The target is a DUF2187 domain-containing protein, or one domain of it: MLYKIGDVVKGKKFGPMDHDFSGEVEKVYENSIMIAIQDYDPSDQSGVNELNGRAIIRKDEAKMLKAVPRTAEDKEAEVEAEKEEAEKEAKKTTGKKATRARRSSKVRIEKPADKN

The starting binder is a nanobody, numbered sequentially along its chain: QVQLVESGGGLVQAGGSLRLSCAASRRSSSIWVMAWFRQAPGKEREFVAKIGIYLGTTTYGDSVKGRFTISRDNAEYLVYLQMDSLKPEDTAVYYCAASSQGTVGNGPDDFDYWGQGTQVTVSS

In silico complex, binder last:
């Protein structure tokens, strides 16, 4: 899922935060987002202070609460990003398998997986 | 840049009802809480009620619990105050307020934006 600056999201508790929290997306990275922490359990105040009011959270651990409008260009970018992620995963799988195949004469040789 | 506009104030008999409305400008996406405060002559501004824009969590001042209901429209920046069983001591200027933070207290200093106020007068 592509996030945009201005989206309102809920983040899962982590590290200095003992409870889930929510806020507005300020920056979007490849696999994470940075949010301004705006709604949190009062007992987490010291954690919010430690984080300087900002959390970087994984996209797969975020939940959308309110999305800013998406354009056709935004939807095209989502499709391209999903395509690029699938290509990265395929390359990692192929690379790992090739490295293992040369280890020992006692190990059965497995056929490489073709996942493109 | 956020503008809050109250409406619905007026004169009402004791025991009657009024419904106040507050509309926030749609140019601000950073409003997290909307609230009502009131101020009677010679008194400090008193917290009446607040509602979270995204989760709908409500909080009421002790003097209005059970008589007043805060609610929001499907448009997240439109808020109502239903006032039932009105008493002369409810006479005040009612202010709409908003905060850019979701975790706030009930004091006036916790709120960033304010409307101009609407007069509510409850007569005997």

The target site combines strand and loop residues. The strands supply Gly6, Val8, Lys10, Phe21, Ser22, Gly23, Glu24, Gln38, Asp39, Leu65 and Lys66, and the loops supply Asp20, Tyr40, Pro42 and Val68. All structures and binding changes described here are computed, not measured. Each variant is built on the baseline, the best design so far, and compared with it. The first baseline is the starting nanobody, which has no reliable modelled position on the target.

## Variant 1: positions 29, 32 and 103

Serine 29 to tyrosine and tryptophan 32 to isoleucine in CDR1 accompany threonine 103 to tryptophan in CDR3. Predicted engagement of the target wanes. Neither design docks convincingly, so contacts cannot explain the decline, and the starting sequence remains the baseline.

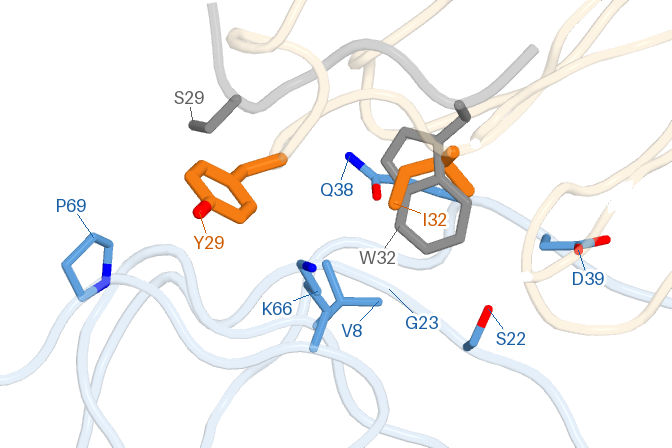
Tryptophan 32 to isoleucine and serine 29 to tyrosine with target Val8, Gln38, Asp39 and Lys66; in close-ups, old side chains are gray, new ones orange and target residues blue. Throughout, dashed lines are the polar contacts of just the one model drawn; a bond that most other predictions lack is treated as absent in the text.

## Variant 2: position 30

Given serine 30 to arginine in CDR1, predicted binding rises sharply. A defined complex now appears, in which Arg30 forms a salt bridge with target Glu24, hydrogen-bonds to the backbone of Gly6 and lies against Val8. Arginine seems suited to this spot because its long stem can cover a nonpolar group while its charged tip serves two polar partners, a span beyond serine's reach. This variant becomes the baseline.

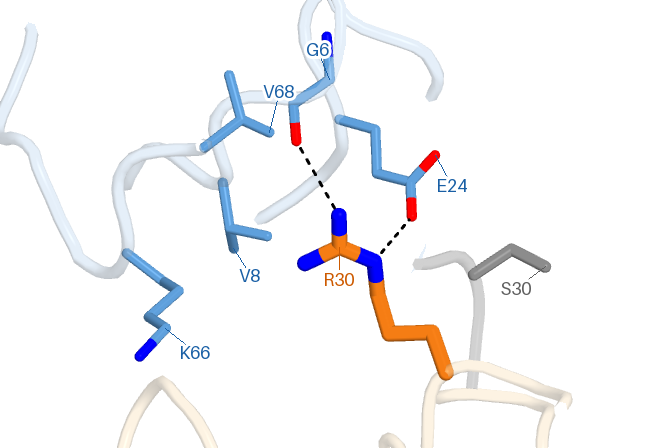
Serine 30 to arginine with target Gly6, Val8 and Glu24.

## Variant 3: position 30

Versus the baseline, arginine 30 to tryptophan is predicted to bind far worse. The binder no longer settles in a dependable orientation. An indole ring offers ample surface for target Val8 but no charge for Glu24, which suggests that size alone cannot replace arginine's polar interactions. Arg30 stays.

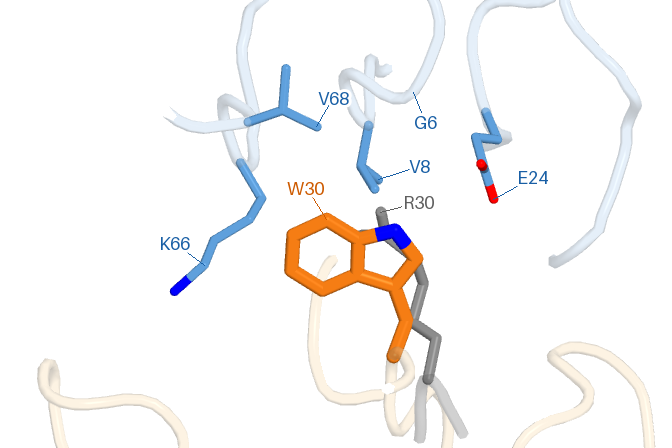
Arginine 30 to tryptophan with target Gly6, Val8 and Glu24.

## Variant 4: positions 30, 54 and 55

Arginine 30 to lysine is combined with tyrosine 54 to serine and leucine 55 to proline, both in CDR2. Modelled engagement falls steeply, and the docking becomes uncertain. In the baseline, Tyr54 rests on target Val8, Leu65 and Lys66, while Leu55 meets Lys10, Phe21, Ser22 and Asp39. Serine removes the aromatic surface, proline constrains the loop, and lysine keeps the charge with a different hydrogen-bonding geometry. Any of these could contribute, and none is kept.

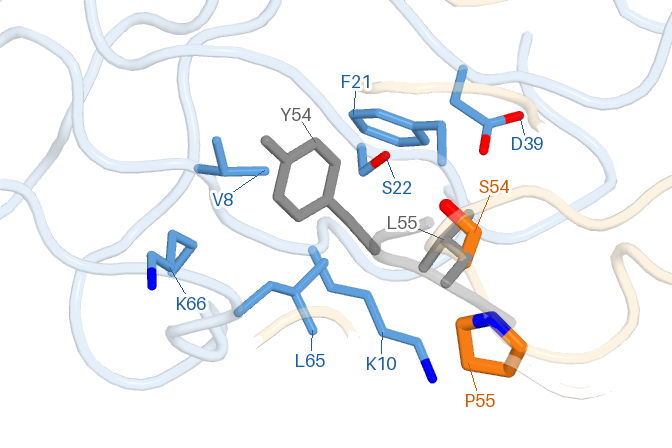
Tyrosine 54 to serine and leucine 55 to proline, laid onto the baseline pose, with target Val8, Phe21, Asp39 and Leu65.

## Variant 5: position 32

With tryptophan 32 to isoleucine alone, computed binding drops. The binder's Trp32 spreads over target Val8, Gly23, Gln38 and Asp39, whereas the smaller Ile32 touches Val8, Glu24 and Gln38, and the binder shifts.

The binder's Thr57 and the backbone of its Leu55 gain hydrogen bonds to target Asp39, and Thr57 also meets Tyr40. However, Arg30 loses its hold on target Gly6 and Val8, and Thr103 loses its hydrogen bond to the Tyr40 backbone. The broad ring appears to set the alignment for other contacts, and Trp32 is retained.

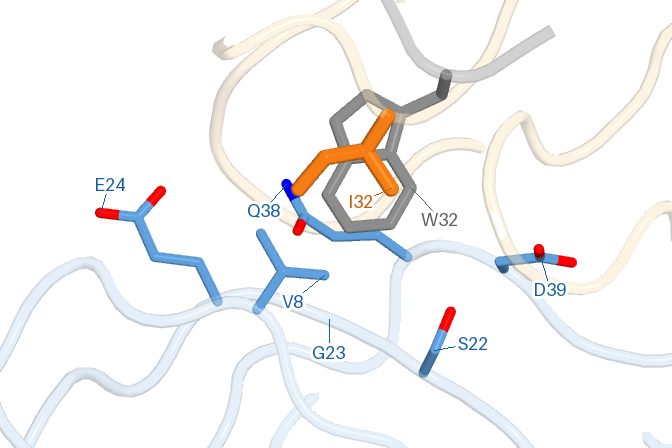
Tryptophan 32 to isoleucine with target Val8, Gly23, Glu24, Gln38 and Asp39.

## Variant 6: position 55

Against the baseline, leucine 55 to asparagine is expected to bind much more weakly. No trustworthy arrangement of the complex remains. Asparagine is close to leucine in size but polar, so the contact with target Phe21 and the residues around it probably depends on nonpolar surface. Leu55 stays.

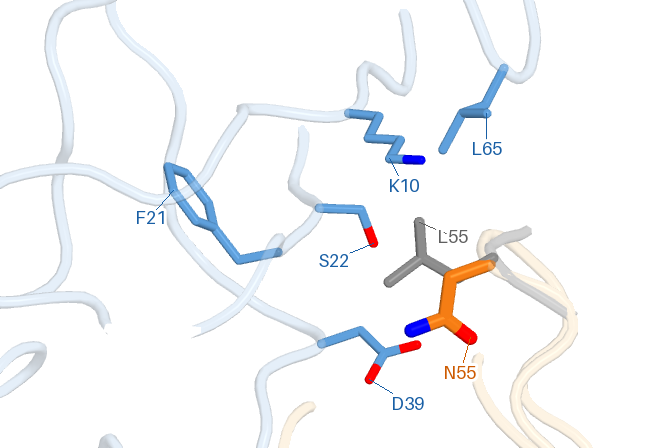
Leucine 55 to asparagine, laid onto the baseline pose, with target Lys10, Phe21, Ser22 and Asp39.

## Variant 7: position 55

Engagement by the leucine 55 to tyrosine variant is predicted to wane severely. Again the binder cannot be placed with confidence. Tyrosine has plenty of nonpolar surface, but its rigid ring may not fit where leucine sits among target Lys10, Phe21, Ser22 and Asp39. Shape seems to matter alongside polarity, and the baseline is unchanged.

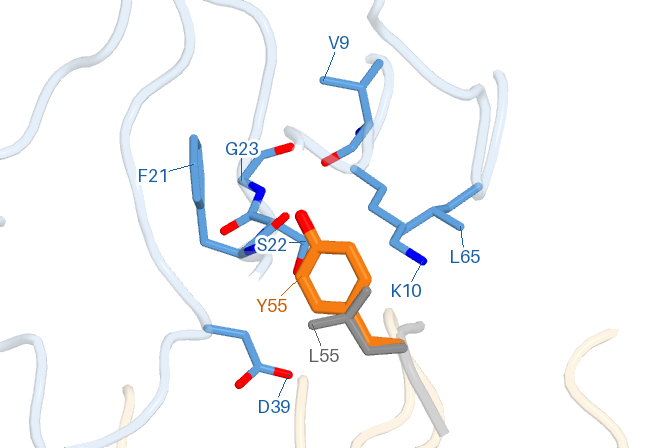
Leucine 55 to tyrosine, laid onto the baseline pose, with target Lys10, Phe21, Ser22 and Asp39.

## Variant 8: position 102

Given glycine 102 to serine in CDR3, modelled binding declines. Gly102 only grazes target Gln38 and Asp39. Serine presses against Gln38, but the neighboring binder residue, Thr103, loses its hydrogen bond to the backbone of target Tyr40. Glycine may permit a close approach or a loop conformation that even a small side chain disturbs, and it is kept.

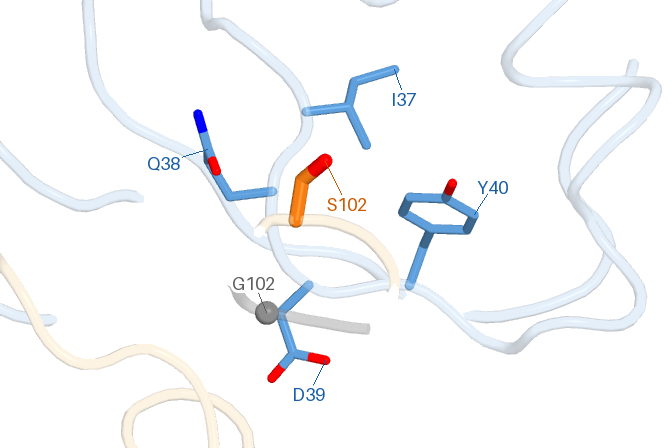
Glycine 102 to serine with target Gln38, Asp39 and Tyr40.

## Variant 9: position 52

Compared with the baseline, glycine 52 to tyrosine in CDR2 is predicted to bind worse. A glancing contact with target Asp39 becomes direct packing, without a new hydrogen bond. The contacts do not settle the cause, though a bulky ring may screen the carboxylate from water and offer little in return. The substitution is dropped.

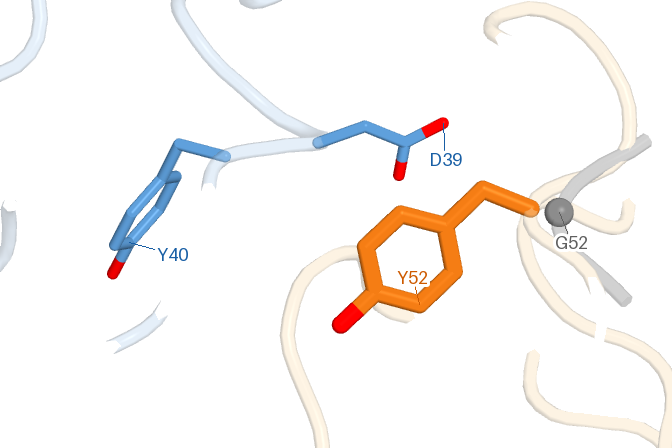
Glycine 52 to tyrosine with target Asp39 and Tyr40.

## Variant 10: position 55

Computed engagement by the leucine 55 to methionine variant intensifies. Met55 keeps leucine's contacts with target Phe21, Ser22 and Asp39 and exchanges Lys10 for Asp20. Unlike asparagine it is nonpolar, and unlike tyrosine it is slender and flexible, which probably lets it follow the surface more closely. The new baseline carries Arg30 and Met55.

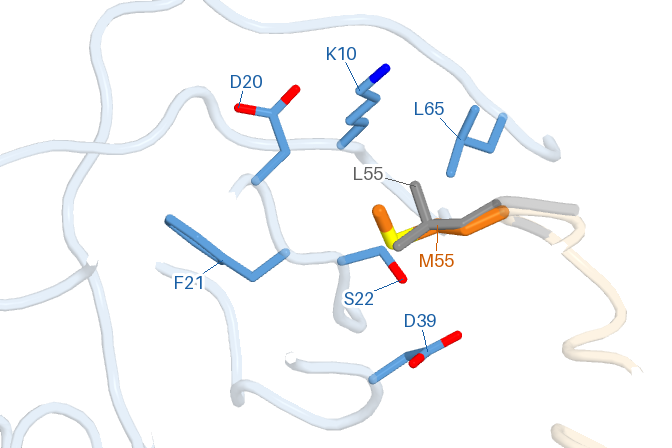
Leucine 55 to methionine with target Lys10, Asp20, Phe21, Ser22 and Asp39.

## Variant 11: positions 32, 54 and 103

Given tryptophan 32 to isoleucine, tyrosine 54 to aspartate and threonine 103 to serine, predicted binding drops steeply. The complex loses its defined geometry. Both aromatic rings that cover target Val8 are removed at once. Also altered is the binder's Thr103, which in the baseline lies against target Tyr40 and hydrogen-bonds to the backbones of Gln38 and Tyr40. Ile32 is unfavorable on its own, but its share of this larger loss is unknown. The baseline stands.

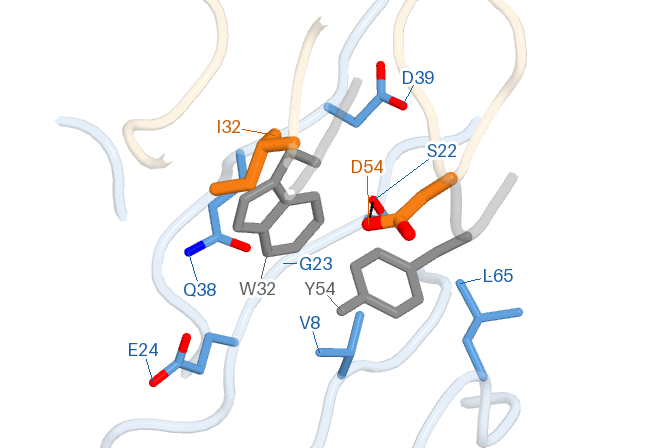
Tyrosine 54 to aspartate and tryptophan 32 to isoleucine with target Val8, Gln38, Asp39 and Leu65.

## Variant 12: position 30

Versus the baseline, arginine 30 to serine is expected to bind worse. Restoring the original residue gives up the interactions with target Gly6, Val8 and Glu24, and Ser30 finds no stable partner. The binder's Thr103 also loses a hydrogen bond to the backbone of target Gln38. The complex stays defined, unlike that of the starting design, which suggests that Met55 helps to hold it. Arg30 is retained.

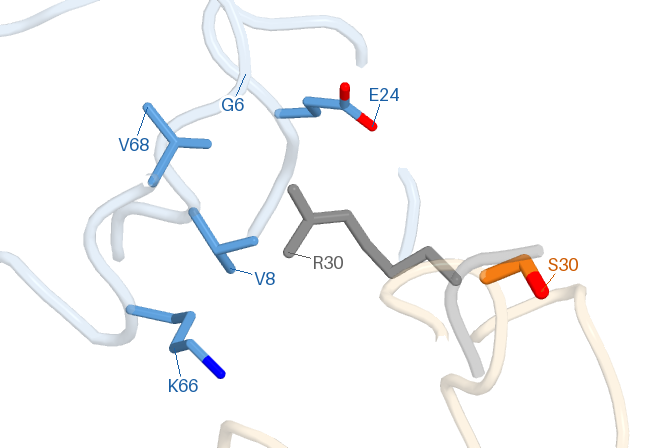
Arginine 30 to serine with target Gly6, Val8 and Glu24.

## Variant 13: positions 30, 55 and 101

This variant joins arginine 30 to asparagine, methionine 55 to valine and, in CDR3, glutamine 101 to tyrosine. Modelled engagement wanes drastically, leaving no credible docking. Asparagine lacks the charge to pair with target Glu24, and valine has less reach than methionine toward Asp20 and Phe21. Gln101 merely brushes target Gln38, so the first two substitutions are likelier causes, although their effects cannot be separated. None is adopted.

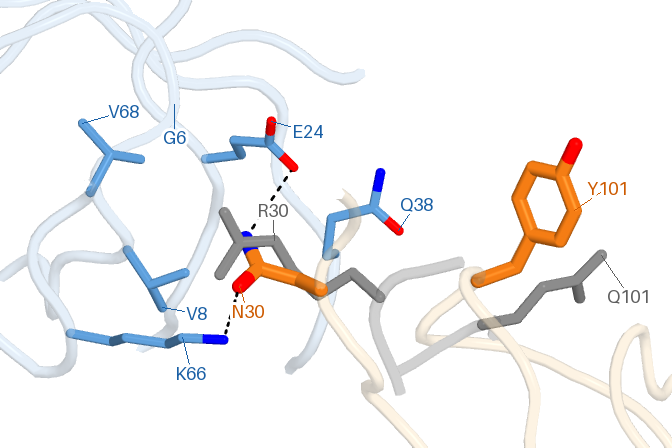
Arginine 30 to asparagine and glutamine 101 to tyrosine with target Gly6, Val8, Glu24 and Gln38.

## Variant 14: position 54

With tyrosine 54 to glutamate, computed binding drops. Glu54 still touches target Val8, forms a salt bridge with Lys66 and hydrogen-bonds through its backbone to Asp39, but the contact with Leu65 disappears. Nearby, the binder's Ile53 gains a backbone hydrogen bond to target Asp39, Met55 reaches Lys10, and Trp32 trades Ser22 for Glu24.

The added polar bonds apparently do not repay the loss of a ring over target Val8 and Leu65, perhaps because charged groups must shed water to pair. Tyr54 stays.

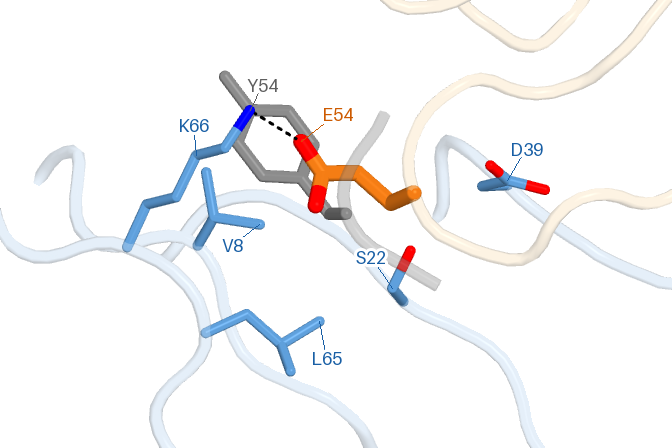
Tyrosine 54 to glutamate with target Val8, Asp39, Leu65 and Lys66.

## Variant 15: position 100

Relative to the baseline, serine 100 to asparagine in CDR3 is predicted to bind about equally well. Both residues only skim target Gln38, as fits a position at the edge of the interface. Ser100 is kept.

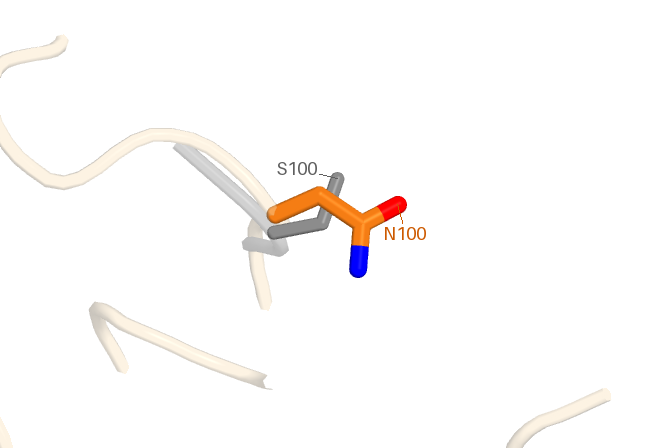
Serine 100 to asparagine, with no target residue close enough to be drawn.

## Variant 16: positions 30, 103 and 111

Arginine 30 to serine is combined with threonine 103 to valine and phenylalanine 111 to tyrosine, both in CDR3. Predicted engagement weakens greatly, and the binder's placement becomes unreliable. Ser30 forfeits the salt bridge to target Glu24, valine lacks threonine's hydrogen-bonding hydroxyl, and Phe111 has no consistent target contact to lose. The decline exceeds that for Ser30 alone, but the excess cannot be assigned to either CDR3 substitution. The baseline holds.

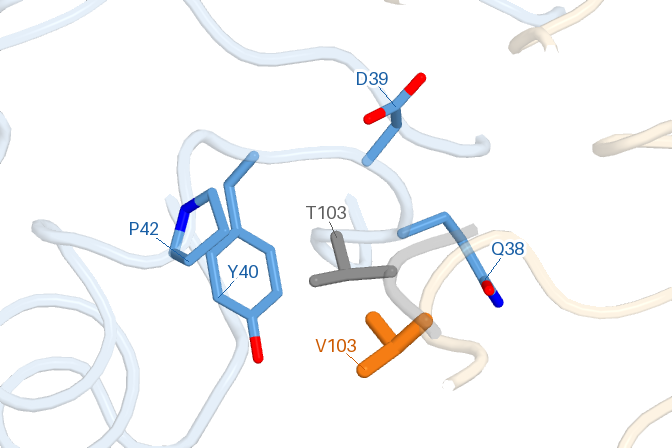
Threonine 103 to valine with target Gln38, Asp39, Tyr40 and Pro42.

## Variant 17: positions 52, 101 and 103

Given glycine 52 to serine, glutamine 101 to arginine and threonine 103 to valine, modelled binding rises. Ser52 hydrogen-bonds to target Asp39, supplying a compact donor where tyrosine supplied bulk. Arg101 makes no lasting target contact. Val103 still lies against target Tyr40, although the hydrogen bonds to the Gln38 and Tyr40 backbones are gone. The binder's Arg30 and Trp32 both gain packing against target Glu24, while Trp32 leaves Ser22.

The Ser52 bond is a plausible source of the gain, but no variant isolates it. All three substitutions enter the baseline.

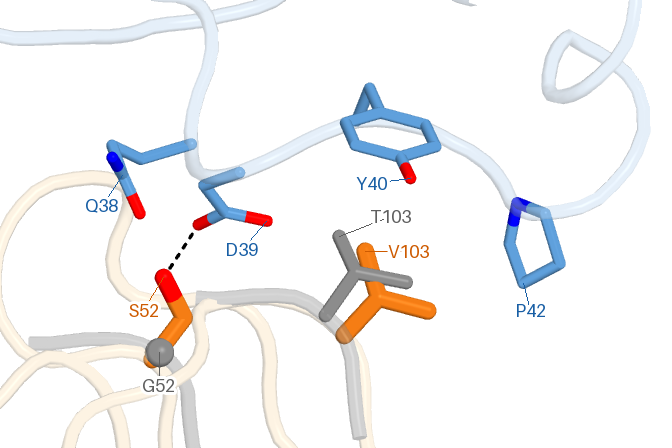
Threonine 103 to valine and glycine 52 to serine with target Gln38, Asp39, Tyr40 and Pro42.

## Variant 18: position 30

Versus this baseline, arginine 30 to serine is predicted to bind worse. Ser30 comes only marginally within reach of target Glu24, and the salt bridge, the Gly6 hydrogen bond and the Val8 contact are all lost. Arginine thus appears to contribute even with the remodelled CDR2 and CDR3, and it stays.

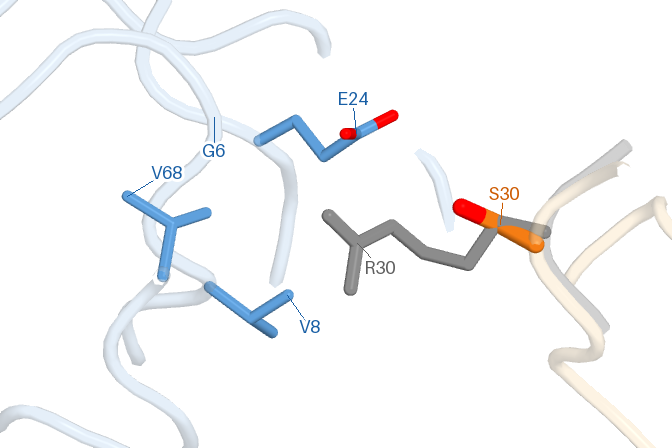
Arginine 30 to serine with target Gly6, Val8 and Glu24.

## What the target asks of a binder

The best design is variant 17, which differs from the start by Arg30, Ser52, Met55, Arg101 and Val103. It is predicted to bind far better than the starting nanobody, though its modelled interface is only moderately certain.

Its sequence is: QVQLVESGGGLVQAGGSLRLSCAASRRSSRIWVMAWFRQAPGKEREFVAKISIYMGTTTYGDSVKGRFTISRDNAEYLVYLQMDSLKPEDTAVYYCAASSRGVVGNGPDDFDYWGQGTQVTVSS

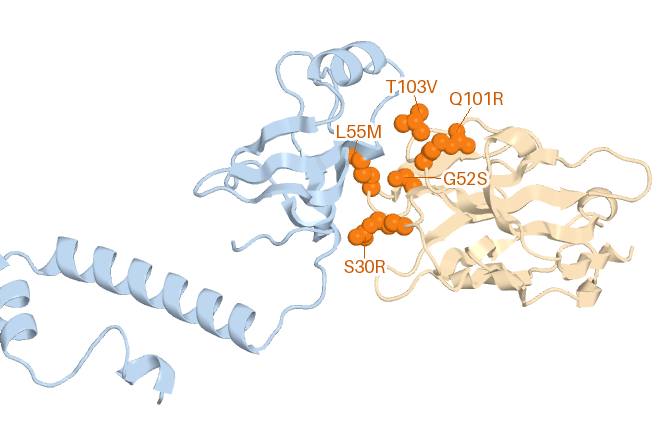
The whole final complex, with the target pale blue, the binder pale orange and side chains that differ from the start as orange spheres.

The predictions favor an interface carried mainly by CDR1 and CDR2. Binder position 30 calls for arginine, whose length and charge link target Gly6, Val8 and Glu24. Positions 32 and 54 call for broad aromatic rings around target Val8, with tryptophan extending to Gln38 and Asp39 and tyrosine to Leu65 and Lys66. Position 55 prefers a flexible nonpolar chain against target Phe21, with methionine ahead of leucine.

Support is weaker for a small hydrogen-bond donor at position 52, facing target Asp39, and for valine at 103, against Tyr40, because they arrive together with Arg101. Position 100 accepts serine or asparagine.

The predictions disfavor serine or tryptophan at binder position 30, isoleucine at 32, tyrosine at 52, asparagine or tyrosine at 55, and serine in place of Gly102. They also disfavor trading the ring at 54 for glutamate, even when the trade adds a salt bridge.